Sequence changes in a nanobody against oxoglutarate dehydrogenase inhibitor

The target is the oxoglutarate dehydrogenase inhibitor from Tetrasphaera australiensis.

Target sequence: MAPADRPWLEIDGDRYPLIGPTTVLGRDTGASIILDDANISRRHCEIRVTADGPHLVARIKDLGSTNGTWVNGGRADSLLLKTGDRITIGQTALIFHAGRR

Starting nanobody, numbered sequentially along the chain: EVQLVESGGGLVQPGGSLRLSCAASGVTSSFKLAGWFRQAPGKGREFVATHKTVGGIVRTNYADSVKGRFTISRDNAGNSVYLQMNSLRAEDTAVYYCLFTDLSGVITGGGDSYWGQGTQVTVSS

Predicted complex (target, then binder):
Amino acid sequence: MAPADRPWLEIDGDRYPLIGPTTVLGRDTGASIILDDANISRRHCEIRVTADGPHLVARIKDLGSTNGTWVNGGRADSLLLKTGDRITIGQTALIFHAGRR
Amino acid sequence: EVQLVESGGGLVQPGGSLRLSCAASGVTSSFKLAGWFRQAPGKGREFVATHKTVGGIVRTNYADSVKGRFTISRDNAGNSVYLQMNSLRAEDTAVYYCLFTDLSGVITGGGDSYWGQGTQVTVSS
């Protein structure tokens, strides 16, 4: 699978490819991507990328965060992501991109 | 090779002040993000304060536990970062690490983030 075909996150104009099967977002070094936001838990949420036949699917799951994981304005416990989904954790906004099919 | 040197740690009484410094060497350009993390025994290395430029705008962020007591600053060239720590408390005891990266966040284990060796801050009577 080519790197250009993998999902990625847009955060403050930077691209964060989701290289491993599980990417943890948080504010300490237990996370895969560390964000400088006091309202983000140490291990806030994870995005799990799996193959489902010819497609990659990405699922975001809240890891018991204090302030919740929000997708398109709705609180999410576990949710399949699609391109353009707006994720909010703490005061940080992220945009999910599924990559090329 | 990029090297980071922290200084300014030490032993201080509660209510005291310390100023941490971190200088990056071996660099040809400034980094987008400079910051301080700390690690208390048995815990992960956690965010304390950051100074970054996003879209040409300078932003600073602080952990709630230090807000109002700590101030991050950077020199004009952007290769040194400082942490003024006032009103220190016992819970501020930790090894403090400086960080530089060209991203607005930190990818753990990535080659685009540079960490210092750490400086011990101990707040004790």

All structures and effects on binding described here come from computation, and none has been measured.

1. What does V106L/I107M, in the binder's CDR3 loop, do? Predicted binding is greatly reduced relative to the starting design, which remains the reference, meaning the best design so far. V106 lies against target I34 and shares a backbone hydrogen bond with it, while I107 rests on target Y16. L106 only grazes target I33 and I34, and M107 only grazes target S32 and I33. Binder E46 also ends up near the like-charged target D28. Both replacements are hydrophobic, so shape probably matters here, though neither change can be blamed alone.

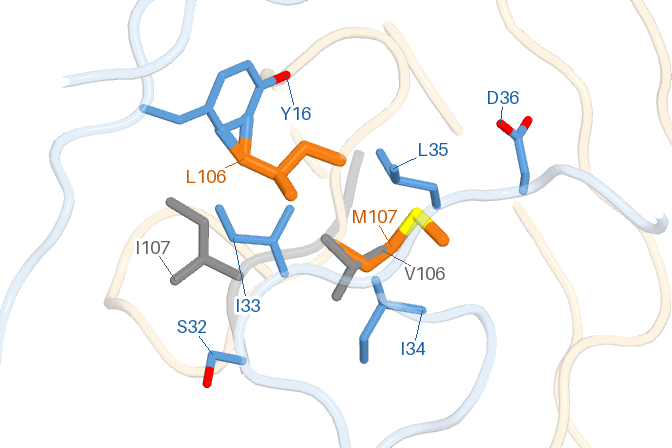
V106L/I107M near target Y16, S32, I33 and I34, with old side chains gray, new ones orange and target residues blue. Dashes in these pictures mark polar contacts in a single prediction; the text goes by what most predictions agree on, which may be fewer bonds.

2. How does I107L/G109Y, also in CDR3, fare? The pair is predicted to strengthen binding and becomes the reference. L107 keeps the contact with target Y16 and reaches target I33 too. Where glycine has no lasting contact, Y109 hydrogen-bonds to the backbone of target P17 and lies against target I19 and S32. The added contact plausibly outweighs a lost hydrogen bond from binder T108 to the backbone of target A31, but each change's share is unknown.

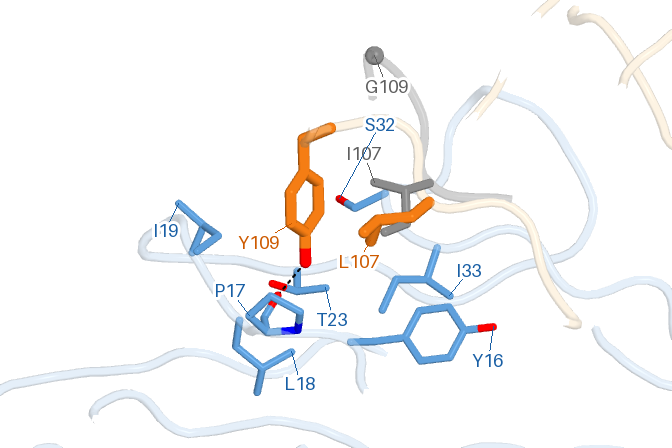
I107L/G109Y beside target Y16, P17, I19, S32 and I33.

3. What follows from S104I in CDR3? The modelled interaction gets much weaker, and the change is dropped. In the reference, S104 touches target D12 and forms hydrogen bonds with target D14, Y16 and the backbone of I11. The variant cannot be placed reliably on the target, so its contacts are unknown. Isoleucine is bulkier and has no hydroxyl, which probably suits this polar spot poorly.

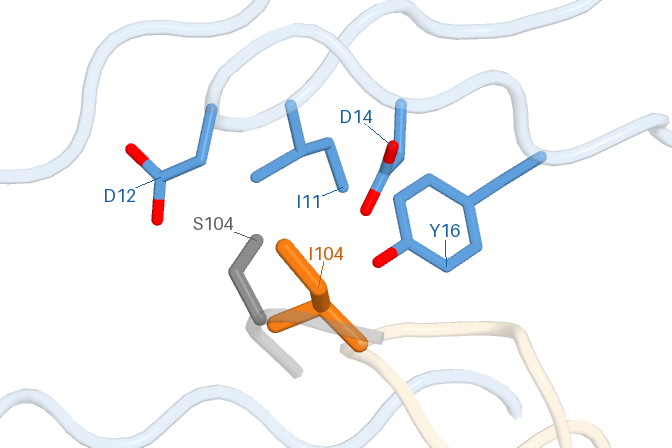
S104I with target I11, D12, D14 and Y16.

4. What about the CDR3 pair S104M/L107N? It ranks far worse and is discarded, again with no dependable model of the complex. Methionine cannot reproduce the serine hydroxyl's hydrogen bonds to target D14 and Y16, and asparagine puts a polar amide where leucine meets target Y16 and I33. Either could be responsible, although the result agrees with step 3 in suggesting a need for serine at 104.

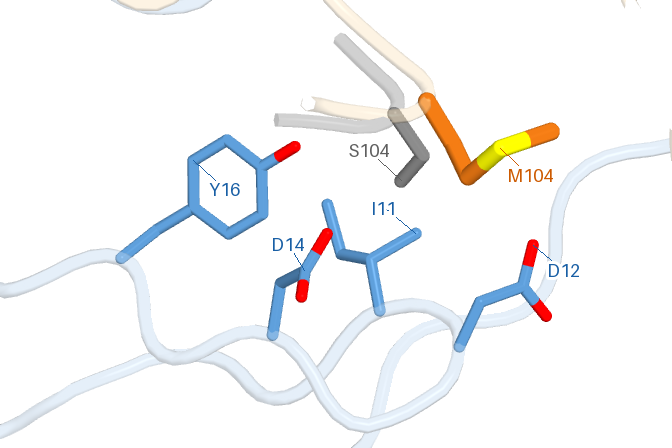
S104M among target I11, D12, D14 and Y16.

5. How does T101S, earlier in CDR3, affect the design? Predicted binding is improved, and S101 joins the reference. Neither residue has a steady contact with the target, and binder S104 actually loses its hydrogen bond to the backbone of target I11 and its own backbone bond to target Y16. The contacts do not explain why removing this methyl group helps.

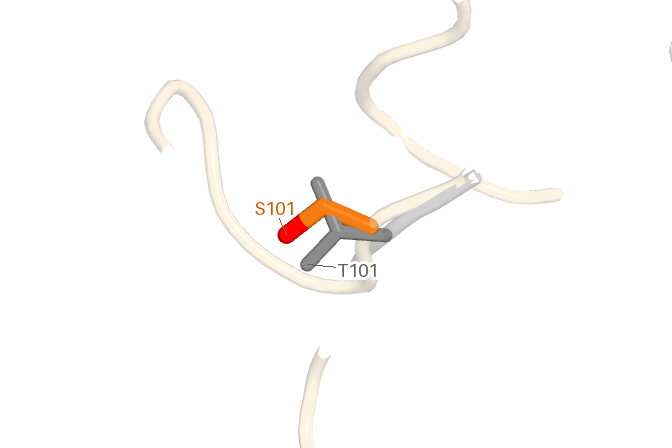
T101S, with no target residue near enough to draw.

6. What is the effect of L107F/T108F in CDR3? It is computed to be strongly unfavorable, so the reference stands. F107 still touches target Y16 and I33 and adds P17. F108 keeps the backbone pairing and packing with target S32, but lacks threonine's side-chain hydrogen bond to that residue's backbone and its contact with target I34. Binder Y109 also loses its hydrogen bond to target P17. The rings may cost more in polar contacts than they return in packing, though their effects cannot be separated.

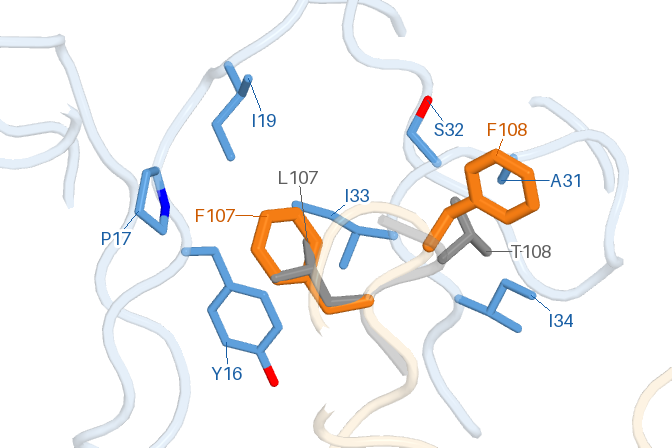
L107F/T108F alongside target Y16, P17, S32, I33 and I34.

7. What happens when G105A adds a methyl group to CDR3? The modelled interaction gets stronger, and the change is carried forward. A105 keeps glycine's backbone hydrogen bond to target Y16 and now also packs against that tyrosine, while the backbone bond from binder S104 to target Y16 returns. The methyl probably fills a small space, and alanine may also steady the loop, being less flexible than glycine.

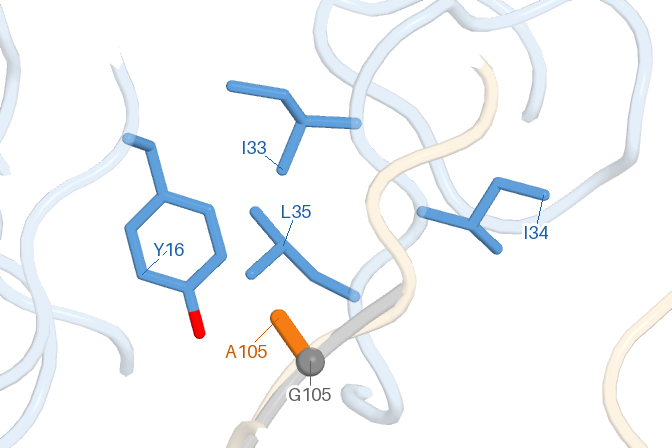
G105A next to target Y16, I33, I34 and L35.

8. How does T50N, in CDR2, compare with the reference? It ranks far worse and is not kept. T50 both hydrogen-bonds to target D36 and fits against it, whereas N50 retains only the hydrogen bond. Binder F37 gains contact with target T29, but binder R45 loses its backbone pairing with T29, and binder S104 loses a hydrogen bond to target Y16. Polarity alone seems insufficient here, and the differently shaped amide may shift how the binder sits.

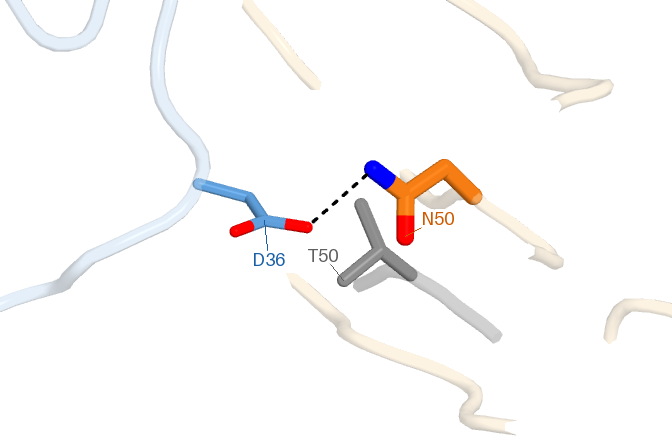
T50N and target D36.

9. What comes of V58G/D102K, which alters CDR2 and CDR3 together? Predicted binding is essentially unchanged, and the reference stays. Neither position holds a steady contact with the target before or after, which probably explains why a deleted side chain and a reversed charge are tolerated. Binder K32 gains packing against target D14, without a clear benefit.

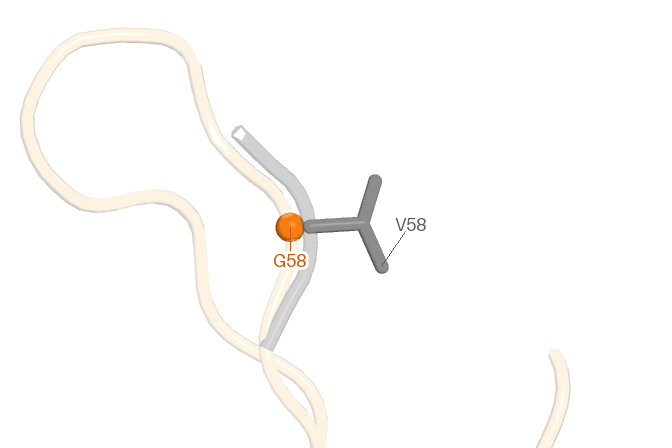
V58G, with no target residue within drawing range.

10. What does L33E do in the binder's CDR1? It is predicted to weaken binding severely and is rejected. L33 only brushes target D36, and the variant has no trustworthy bound arrangement from which to read new contacts. A negative charge near that aspartate could be repelled, or losing leucine could disturb the binder's own packing. Light contact evidently does not make a position free to vary.

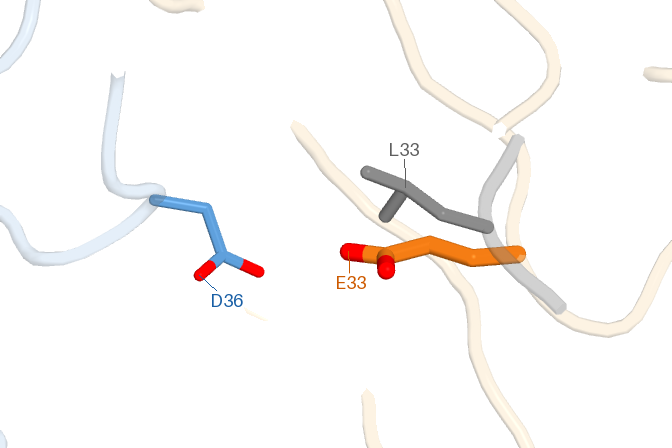
L33E laid onto the earlier design's pose, near target D36.

11. How does the design respond to D112Y, late in CDR3? It ranks about the same, and D112 is retained. Neither aspartate nor tyrosine engages the target consistently, so the ring apparently finds no surface to use.

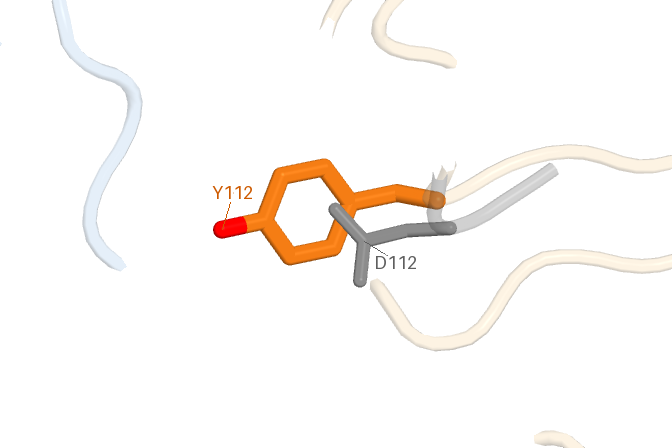
D112Y, with no target residue close enough to show.

12. What does the CDR3 change D102K do alone? The modelled interaction stays about as strong, and the reference is unaltered. As in step 9, position 102 makes no lasting target contact with either charge, and binder K32 gains packing against target D14. This suggests that the earlier pair does not hide large opposing effects.

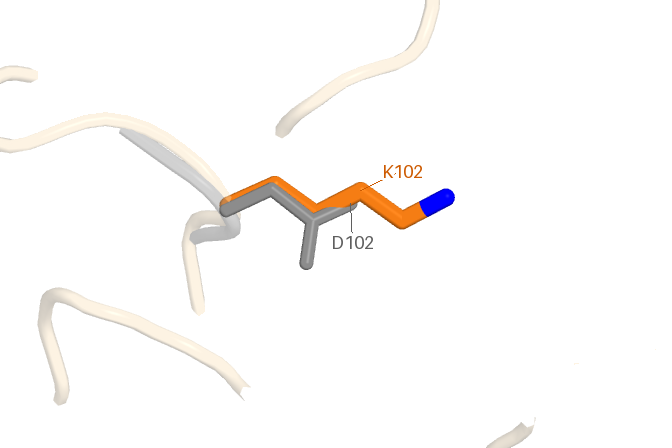
D102K, with no target residue near enough to appear.

13. What is the result of K32S in the binder's CDR1? Predicted binding is reduced, and lysine stays. K32 forms a salt bridge with target D14, whereas the short, neutral serine has no stable target contact. Binder S104 also loses a hydrogen bond to target Y16. Lysine's reach and positive charge both appear useful beside this acidic residue.

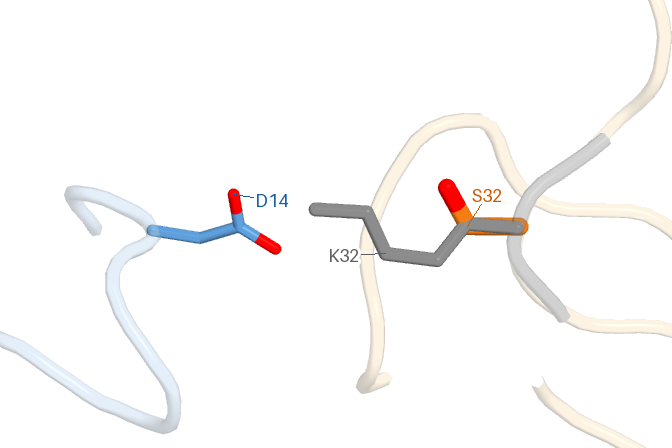
Binder K32S with target D14.

14. How does V58G/D112Y, spanning CDR2 and CDR3, perform? The combination is computed to be roughly neutral and is not adopted. Both positions lack steady target contacts before and after, and the extra packing of binder K32 against target D14 again brings no evident gain. This matches steps 9 and 11.

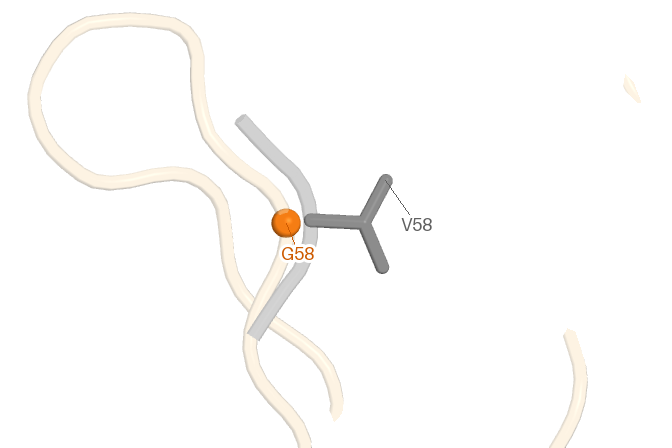
V58G, with no target residue close enough to include.

15. What happens when L103I swaps one isomer for another in CDR3? Predicted binding is sharply reduced, so leucine remains. Both side chains lie against target D14 and Y16, and the contacts therefore leave the loss unexplained. One possibility is that isoleucine, which branches closer to the backbone, fits the loop's shape less well.

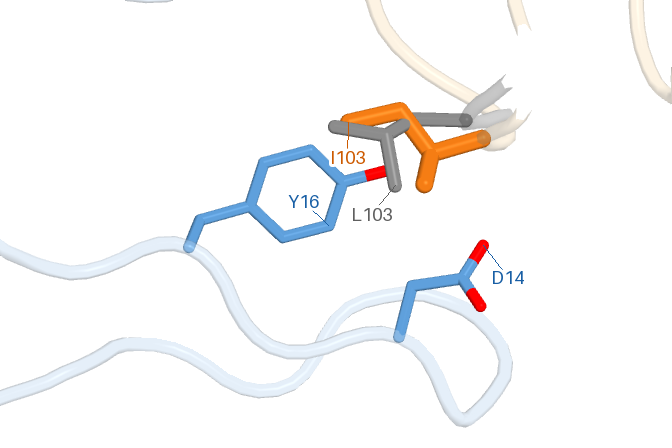
L103I beside target D14 and Y16.

16. How does T50I fare in CDR2? The change is computed to be highly unfavorable and is set aside. I50 still packs against target D36 but cannot hydrogen-bond to it, and a new contact between binder F37 and target T29 does not compensate. Asparagine in step 8 keeps only the bond and isoleucine only the packing, which suggests that threonine is favored for supplying both.

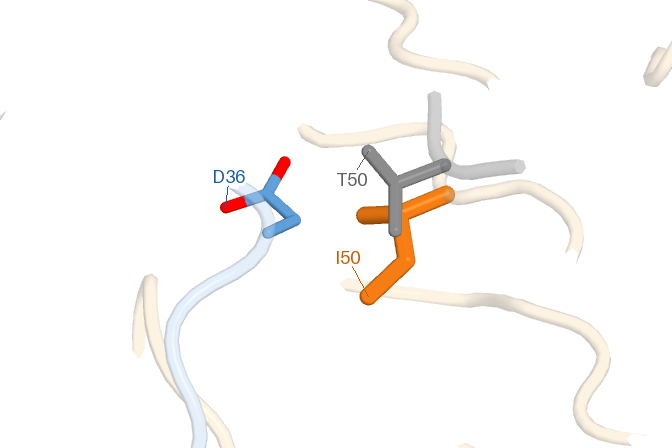
T50I next to target D36.

17. What does L103D/T108I do in CDR3? The modelled interaction gets far weaker, and the reference holds. D103 touches target Y16 but no longer target D14, whose negative charge may repel it. Like phenylalanine in step 6, I108 keeps the backbone pairing and packing with target S32 but loses the side-chain hydrogen bond to it and the contact with target I34. Hydrogen bonds from binder R45 to target T29 and from binder N61 to target D36 also disappear. Neither change is tested alone, so either or both may be responsible.

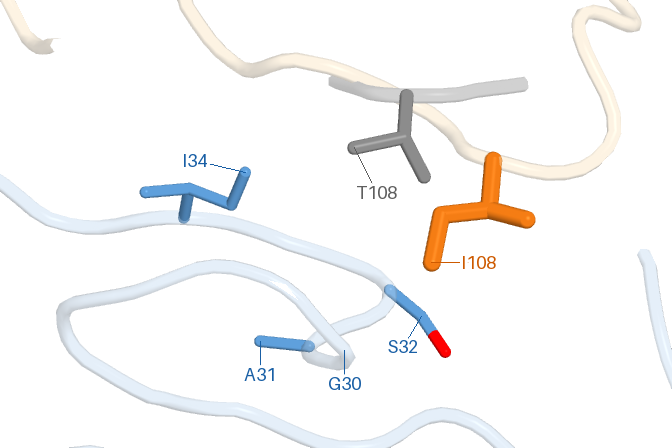
T108I near target G30, A31, S32 and I34.

The best design overall is the reference reached in step 7. It carries T101S/G105A/I107L/G109Y, and its predicted binding is greatly improved over the start, with a confidently modelled interface.

Final sequence: EVQLVESGGGLVQPGGSLRLSCAASGVTSSFKLAGWFRQAPGKGREFVATHKTVGGIVRTNYADSVKGRFTISRDNAGNSVYLQMNSLRAEDTAVYYCLFSDLSAVLTYGGDSYWGQGTQVTVSS

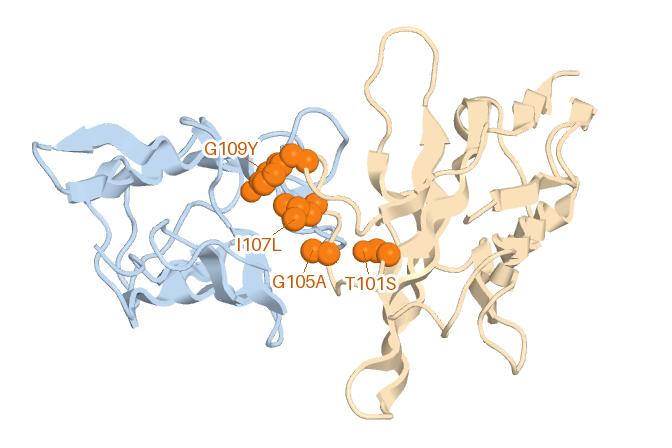
The whole final complex, with the target pale blue, the binder pale orange and side chains that differ from the start as orange spheres.

The predictions favor a CDR3 that fits closely along target D14 to I19 and S32 to I34. Around target Y16, that means leucine at binder position 103, a small hydrogen-bonding serine at 104 and alanine at 105. Binder V106 and T108 pair with the target backbone and pack against target I34, while L107 and Y109, favored as a pair, extend the contact to target I33, P17 and I19. Serine is preferred at 101 for reasons the contacts do not reveal.

Outside CDR3, the models favor matched charges and hydrogen bonds: a long, positive K32 for target D14 and a compact, hydroxyl-bearing T50 for target D36. Binder K52 forms salt bridges with target D12 and D36, and framework E46 does so with target R27 and R42. These two positions are untested, as are the binder's other framework contacts, F37, R45, F47, N61 and W115.

The predictions argue against bulky hydrophobic residues at binder position 104, glutamate at 33 and, less certainly because those changes come in pairs, larger nonpolar residues at 108. Even a conservative swap such as L103I can be very costly in the models, whereas the changes tried at 58, 102 and 112 make little difference.